Antibody variants against a bacterial YcfA family protein

The target was a bacterial YcfA family protein, with this sequence: MPNRHPLTLKDFIKKLKKFGVVSMARSRGKGSEIILLKPDSEGSTKGAQYPIKNHGKKTTIHVPVIKAALRRFDINEDEFWN

The starting antibody Fv, numbered sequentially along each chain, was: VH: QVQLVQSGSELKKPGASVKVSCKASEYTKTSISINWVKQAPGQGFEWMGWIDVGNGKPTYAQGFTGRFVFSLDTSVSTAYLQISSLKAEDTATYYCANRTVTDLSYWGQGTTVTVSS VL: DVVMTQTPPSLPVNPGEPASISCRSSQSLVFIDGDTYLHWYLQKPGQSPQLLIYKVSNRFSGVPDRFSGSGSGTDFTLKISWVEAEDVGVYFCSQSTQTPQTFGGGTKLEIK

A model of the two together, with the target as the first chain:
């Protein structure tokens, strides 16, 4: 299996963008929630969503959470980690 | 394309209330929230807060936590701004704006509320 | 709150010439997701604002390519490669990196 490891929130979002996932935030600031969204069509706010808590620049997304998000978005793990 | 149509401008006396409507021409598939923005005469913009189009929960900017109420009627795609106990400093043009992933993408035409004694 | 400072407050230009508007924020506008939430709006005389540029450099739908945005961190620029009569109005930068969303004081573009 490829080396699978925790990601920073920034790197996680960056990798997800390649699979059509965008970030939405209802508000931006420390302690806010970021909604990851795979839109059902361009510009839509409808589609699969996964909430992530923003704990600041040290926010780390651990492998179990990465796997859960990938299942939610129907993203192949091998393609994501490639 | 989204069009936001606001209710007509109003002249009010101090102490009265006003309710501004903001109707979307298309249902809010691209909308995250309806935001309210104040532009006092000869001045720039002041963001008042927003109402979430998915769950109807309002969030108010600090200066707008008292006399200001945002609401949403999803059955008619209409957001409302109610201002109670009107003061002279509430005289302004109030805009609704549709937040999407590209920010405040579409704005209503504005509703001018004039408060004079 | 993030303070947005625009310069100049007034910008008279001849038709066909370039224009440049500066916007500075009191703190970095880079959000944790790696994006920079700095936007430009135009309010033409008697009209509501319209979005021109979102996230520093992306033109909104229907905006002519003579409009361009640039910058990073705290310093941002809107450029019009050549000014037309229809471009008159007040230009505002705005940030949505932090709540509350805040706006610059505006730059009034006028034809000389």
């Amino acid at each position: 299996m490829p080396n699978r490891h925790p990601l920073t929130l920034k790197d996680f979002i960056k990798k997800l963008k390649k699979f059509g996932v965008v970030s939405m935030a209802r508000s931006r600031g420390k302690g806010s929630e970021i909604i990851l969204l795979k839109p059902d069509s361009e510009g839509s706010t409808k589609g699969a969503q996964y909430p992530i808590k923003n704990h600041g620049k040290k926010t780390t997304i651990h492998v179990p959470v990465i796997k859960a998000a990938l299942r939610r978005f129907d993203i192949n793990e091998d393609e994501f980690w490639n | 394309q989204v069009q936001l149509v606001q209710s007509g401008s109003e002249l009010k006396k101090p102490g009265a209330s006003v309710k501004v409507s903001c109707k979307a021409s298309e249902y809010t598939k691209t909308s995250i929230s309806i935001n309210w923005v104040k532009q006092a005469p000869g001045q720039g913009f002041e963001w008042m807060g927003w109402i979430d189009v998915g769950n109807g929960k309002p969030t108010y900017a600090q200066g707008f936590t008292g006399r200001f109420v945002f609401s949403l009627d999803t059955s008619v795609s209409t957001a409302y701004l109610q201002i109670s106990s009107l003061k002279a400093e509430d005289t302004a043009t109030y805009y609704c704006a549709n937040r999407t992933v590209t920010d405040l993408s579409y704005w209503g035409q504005g509703t001018t509320v004039t408060v004079s004694s | 709150d993030v303070v947005m400072t625009q310069t100049p407050p007034s910008l008279p230009v001849n038709p066909g010439e370039p224009a440049s508007i500066s916007c500075r924020s009191s703190q970095s506008l880079v959000f944790i997701d790696g994006d920079t939430y700095l936007h430009w709006y135009l309010q033409k005389p008697g009209q509501s604002p319209q979005l021109l540029i979102y996230k520093v450099s992306n033109r909104f739908s229907g905006v002519p390519d003579r409009f361009s945005g640039s910058g990073s961190g705290t310093d941002f620029t809107l450029k019009i490669s050549w000014v037309e009569a229809e471009d008159v109005g007040v230009y505002f930068c705005s940030q949505s990196t932090q709540t509350p969303q805040t706006f610059g004081g505006g730059t009034k573009l006028e034809i000389k």

Every structure and outcome described here was computed, and no affinity was measured.

Trial 1. Heavy D52Y and heavy N55I replaced an aspartate that formed a salt bridge with target R26 and an asparagine that grazed the same arginine. The variant was predicted to bind far more weakly than the starting design, our baseline, and could not be placed reliably on the target. Losing the negative charge beside R26 was a plausible cause, though both replacements also added bulk.

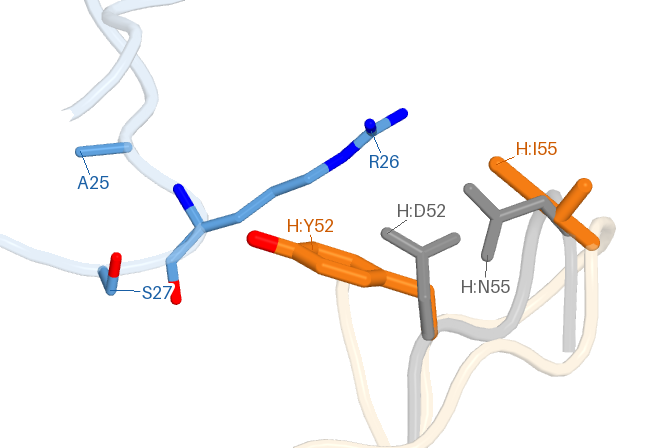
Heavy D52Y and N55I are overlaid on the baseline pose near target A25, R26 and S27, with old side chains gray, new ones orange and target residues blue. The close-ups each come from a single predicted structure, whose polar contacts are dashed; the description keeps to bonds found in a majority of the models.

Trial 2. Light Y37L and light S96T changed two neighbors of target R28: the tyrosine lay against it, and the serine hydrogen-bonded to it. The predicted effect was strongly negative, leaving no dependable binding geometry. Leucine lacks the flat aromatic face that suits an arginine, and threonine's extra methyl may have crowded the site.

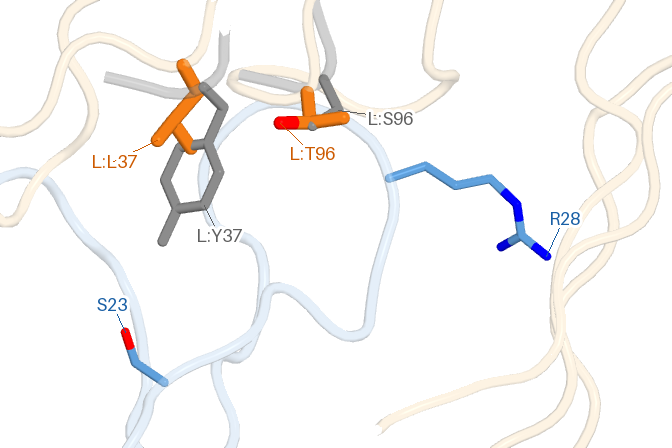
Light S96T and Y37L are shown with target S23 and R28.

Trial 3. Heavy D52N came with light D35E. The old aspartates formed salt bridges with target R26 and K17, respectively. Although conservative, the pair was predicted to be highly deleterious, and the pose became uncertain. Asparagine keeps aspartate's shape without its charge, again suggesting that R26 favored an acid, though the longer light E35 may have contributed.

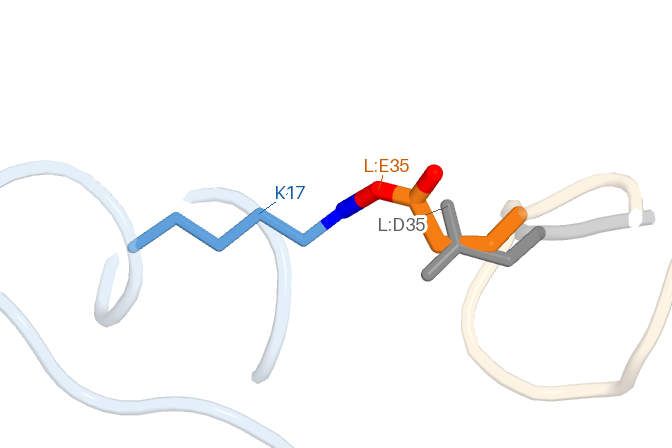
Light D35E is shown with target K17.

Trial 4. Light F31G and light Y37E removed two rings that rested against target R28, with F31 also touching target I34. The modelled interaction got much weaker, and no trustworthy complex emerged. A glutamate that might have paired with R28 apparently could not make up for the lost aromatic surface.

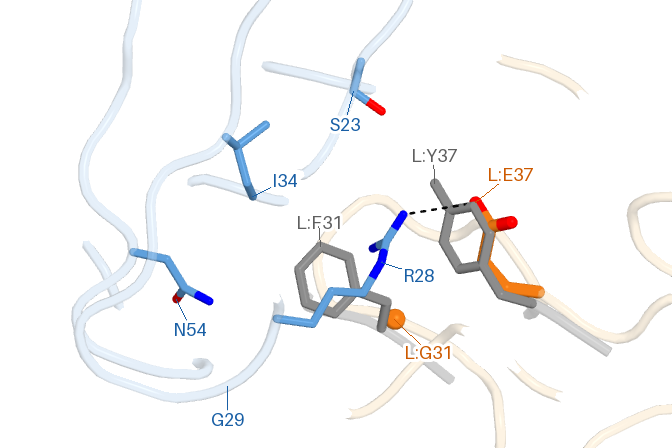
Light F31G and Y37E appear beside target R28, I34 and N54.

Trial 5. Heavy I32H altered a contact with target M24 and T45, while light I32N altered one with target L9, G56 and K57. This variant was predicted to bind more weakly, and its placement was unreliable. Both replacements put polar groups against partly hydrophobic surfaces, which probably suited isoleucine better.

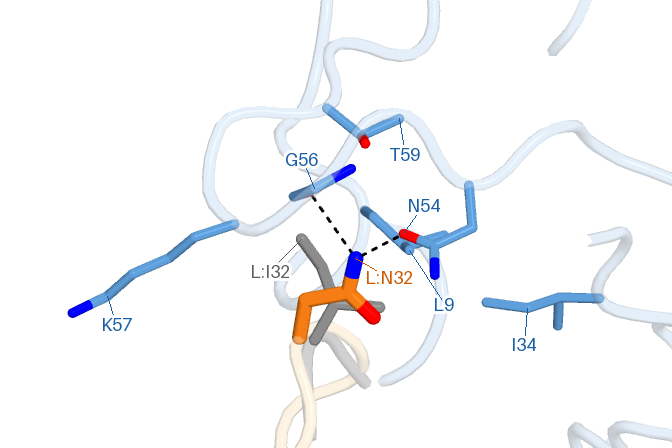
Light I32N is shown among target L9, I34, G56 and K57.

Trial 6. Heavy K29R and heavy T30N faced the target loop around residues 40 to 45. The lysine bonded to D40, S41 and T45 and touched S44, while the threonine touched G43. The predicted effect was neutral, so the baseline stayed. Arginine kept the salt bridge with D40 and added a hydrogen bond to S44, and asparagine still met G43. However, backbone-to-backbone bonds from heavy 29 to target T45 and from light T99 to target R28 disappeared, perhaps offsetting any gain.

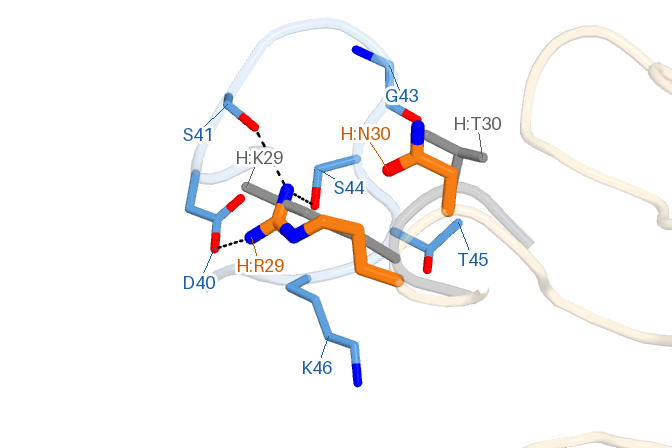
Heavy K29R and T30N are shown with target D40, S41, G43, S44 and T45.

Trial 7. Heavy T30G and heavy N55Y replaced the threonine against target G43 and the asparagine at the edge of target R26. The modelled interaction got weaker. The glycine backbone hydrogen-bonded to target T45, but the tyrosine found no lasting partner, and heavy K29 lost target D40, S41 and S44. Glycine may have loosened this stretch of CDR-H1.

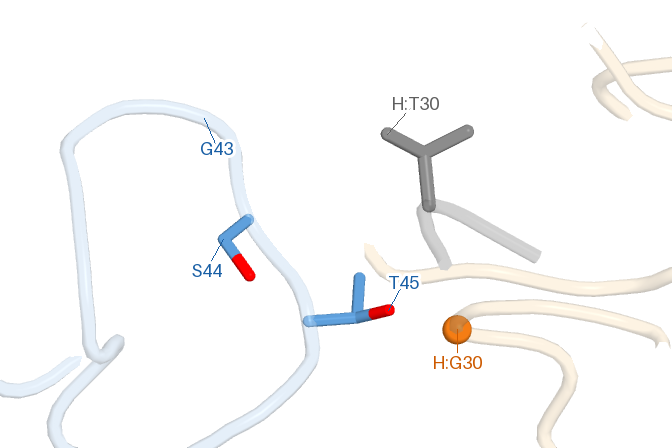
Heavy T30G is shown with target G43, S44 and T45.

Trial 8. Light F31Y added a hydroxyl to the ring against target R28 and I34, and light S96I removed one that bonded to R28. Together they were predicted to be neutral and were not kept. Tyrosine preserved the ring contacts, while isoleucine retained only the backbone bond. Elsewhere, heavy R99 gained bonds to the backbone of target A25 and R26, and heavy K29 lost target D40, S41 and S44. Gains and losses may have cancelled.

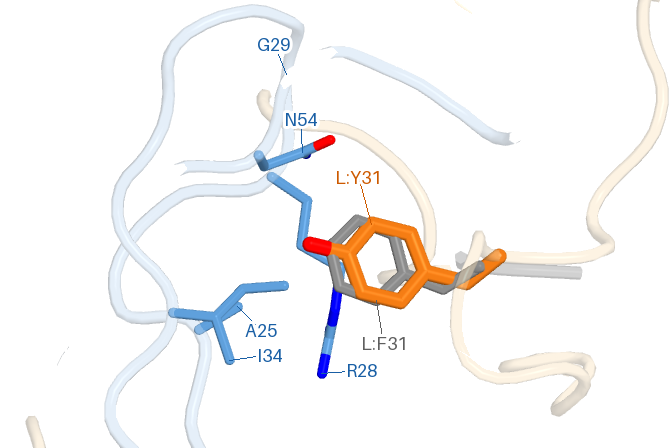
Light F31Y appears beside target R28, I34 and N54.

Trial 9. Heavy V101I enlarged a CDR-H3 residue with no consistent target contact, and light Q98D changed one that only brushed target R28. The pair was predicted to be beneficial and became the baseline. Isoleucine now lightly touched target V22, L37, G43 and S44, while aspartate skimmed R28 and G29. Extra hydrophobic reach or a negative charge near R28 could have helped, but such faint contacts did not settle the matter.

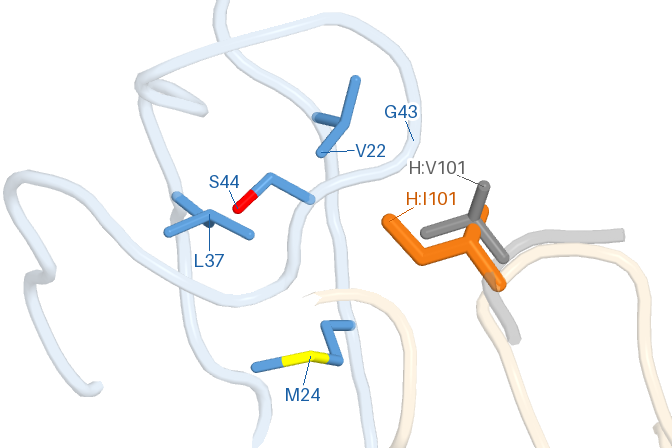
Heavy V101I is shown with target V22, M24, L37, G43 and S44.

Trial 10. Light D33L replaced an aspartate that touched target I13 and hydrogen-bonded to target S23, while light Y37R replaced the ring against target R28. The variant was predicted to bind far more weakly, with no credible pose. Removing an acid and placing an arginine beside R28 probably made the binder too positive for this basic surface, besides costing it a ring.

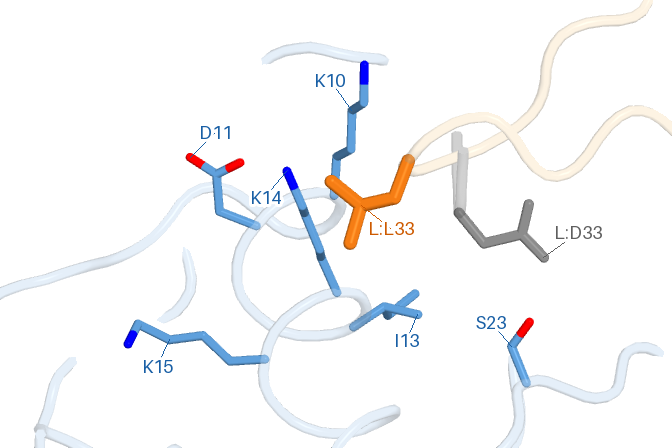
Light D33L is overlaid on the baseline pose near target I13, K14 and S23.

Trial 11. Heavy W50F shrank the ring against target R26, and light F31Y returned at the contact with target R28 and I34. The modelled interaction got stronger, and both were carried forward. Phenylalanine touched target R26 and S27, while tyrosine kept its ring contacts and hydrogen-bonded to target N54. A better fit at heavy 50 or the new bond could explain the gain, since neither replacement was tested alone.

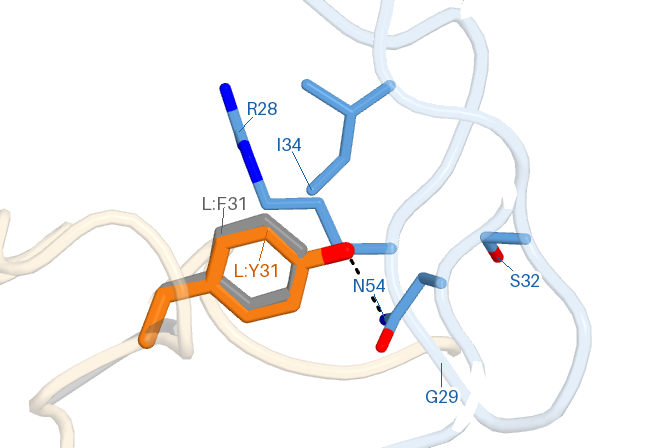
Light F31Y is shown with target R28, S32, I34 and N54.

Trial 12. Heavy L104V shortened a residue with no steady target partner, and light Y37W enlarged the ring against target R28. The predicted effect was positive, making this the baseline. Valine stayed out of contact, and tryptophan still lay against R28, possibly offering it a broader face. Heavy R99 gained bonds to the backbone of target A25 and R26, and heavy I101 settled against target V22, although light D33 lost its bond to target S23, among other losses. Valine may have helped indirectly by reshaping CDR-H3.

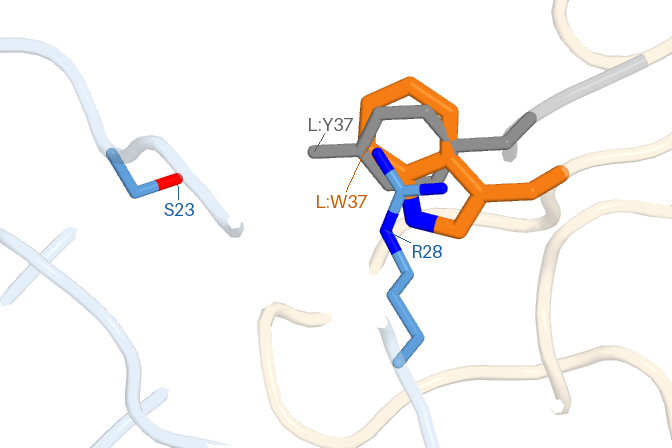
Light Y37W is shown with target S23 and R28.

Trial 13. Heavy K29Y changed a residue that by now touched target S44 and bonded through its backbone to target T45. Heavy I101Q changed one nestled against target V22, M24 and T45. The pair was predicted to be deleterious. Tyrosine kept the lysine's contacts and added target K46, while glutamine lost T45 but bonded to the backbone of target S23. That bond may not have repaid the cost of putting an amide against a hydrophobic patch.

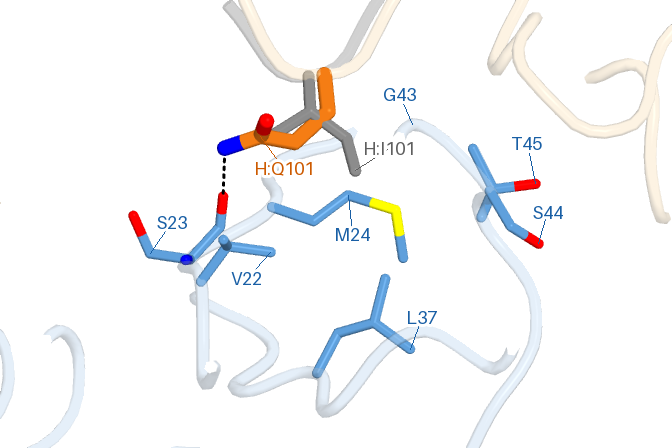
Heavy I101Q appears beside target V22, S23, M24 and T45.

Trial 14. Heavy F50I replaced the ring now resting on target S27, and light Y31G removed the one against target R28 and I34. The modelled interaction got much weaker, and the complex could not be positioned with confidence. As in trial 4, glycine at light 31 probably left a gap beside R28, though losing the ring at heavy 50 may also have mattered.

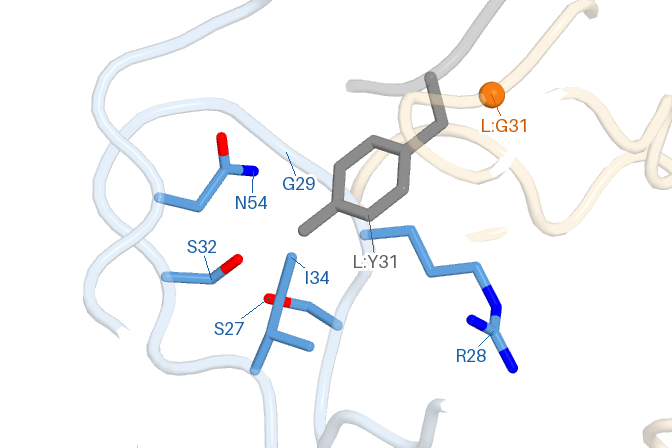
Light Y31G is shown with target S27, R28, I34 and N54.

Trial 15. Heavy F50Y and light W37F exchanged the rings against target S27 and R28, respectively, for other aromatics. The variant was predicted to bind more weakly. Tyrosine touched R26 and S27, and phenylalanine still met R28. Light I32 and D33 gained contacts, but light I32 lost target I34 and N54, and heavy I101 lost target V22. The smaller ring or the added hydroxyl may have shifted the fit.

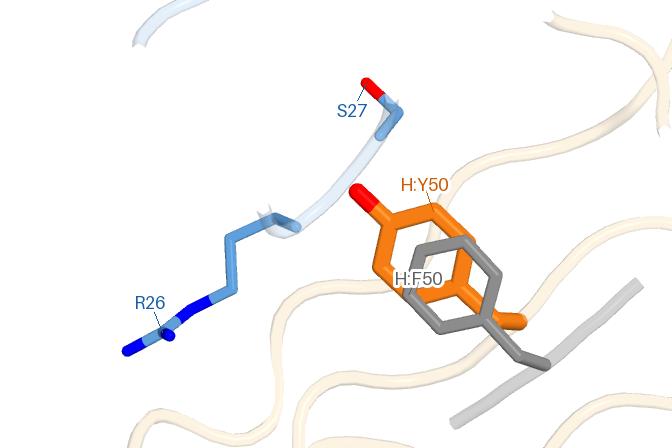
Heavy F50Y is shown with target R26 and S27.

Trial 16. Heavy I32M and heavy D52E lengthened the residue against target M24 and the acid paired with target R26. The predicted effect was negative. Methionine reached M24 and T45, glutamate kept the salt bridge, and light D35 regained its pairing with target K17. Yet heavy I101 lost target V22 and T45 while gaining G43, suggesting that the longer side chains disturbed nearby packing.

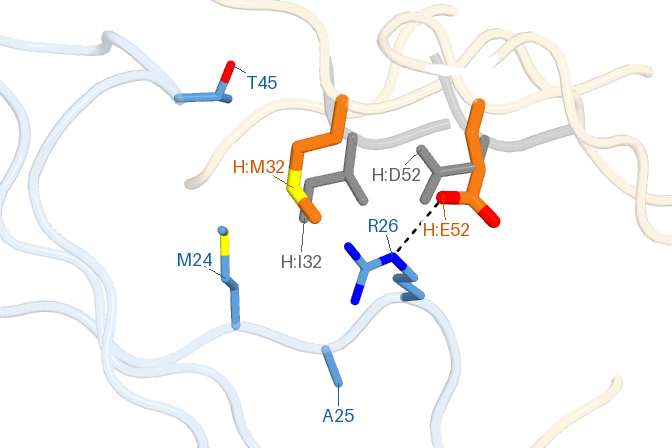
Heavy I32M and D52E are shown with target M24, A25, R26 and T45.

The best design overall came from trial 12, carrying heavy W50F, V101I and L104V with light F31Y, Y37W and Q98D. It had a confidently modelled interface and was predicted to bind far more tightly than the starting design.

Its sequence was: VH: QVQLVQSGSELKKPGASVKVSCKASEYTKTSISINWVKQAPGQGFEWMGFIDVGNGKPTYAQGFTGRFVFSLDTSVSTAYLQISSLKAEDTATYYCANRTITDVSYWGQGTTVTVSS VL: DVVMTQTPPSLPVNPGEPASISCRSSQSLVYIDGDTWLHWYLQKPGQSPQLLIYKVSNRFSGVPDRFSGSGSGTDFTLKISWVEAEDVGVYFCSQSTDTPQTFGGGTKLEIK

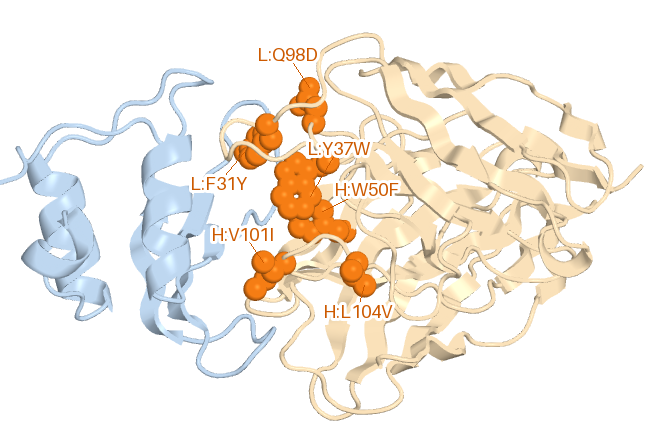
The final complex is shown with the target pale blue, the binder pale orange and side chains that differ from the start as orange spheres.

Because replacements came in pairs, the preferences at single positions remained inferences. Above all, the predictions favored enclosing target R28, with aromatics at light 31 and 37, best as tyrosine and tryptophan, hydrogen bonds from light S96 and T99, and a salt bridge from heavy D103. Around target R26 and S27, they favored a short acid at heavy 52 and phenylalanine at heavy 50, with heavy R99 bonding to the target backbone.

The predictions also favored isoleucine at heavy 32 and 101, against the patch around target M24, and at light 32, against target L9 and I34. Heavy K29 held target T45 through its backbone, and its salt bridge was absent from the best design. They disfavored stripping the rings around R28, adding positive charge there, neutralizing or lengthening heavy D52, and putting polar side chains in place of those isoleucines.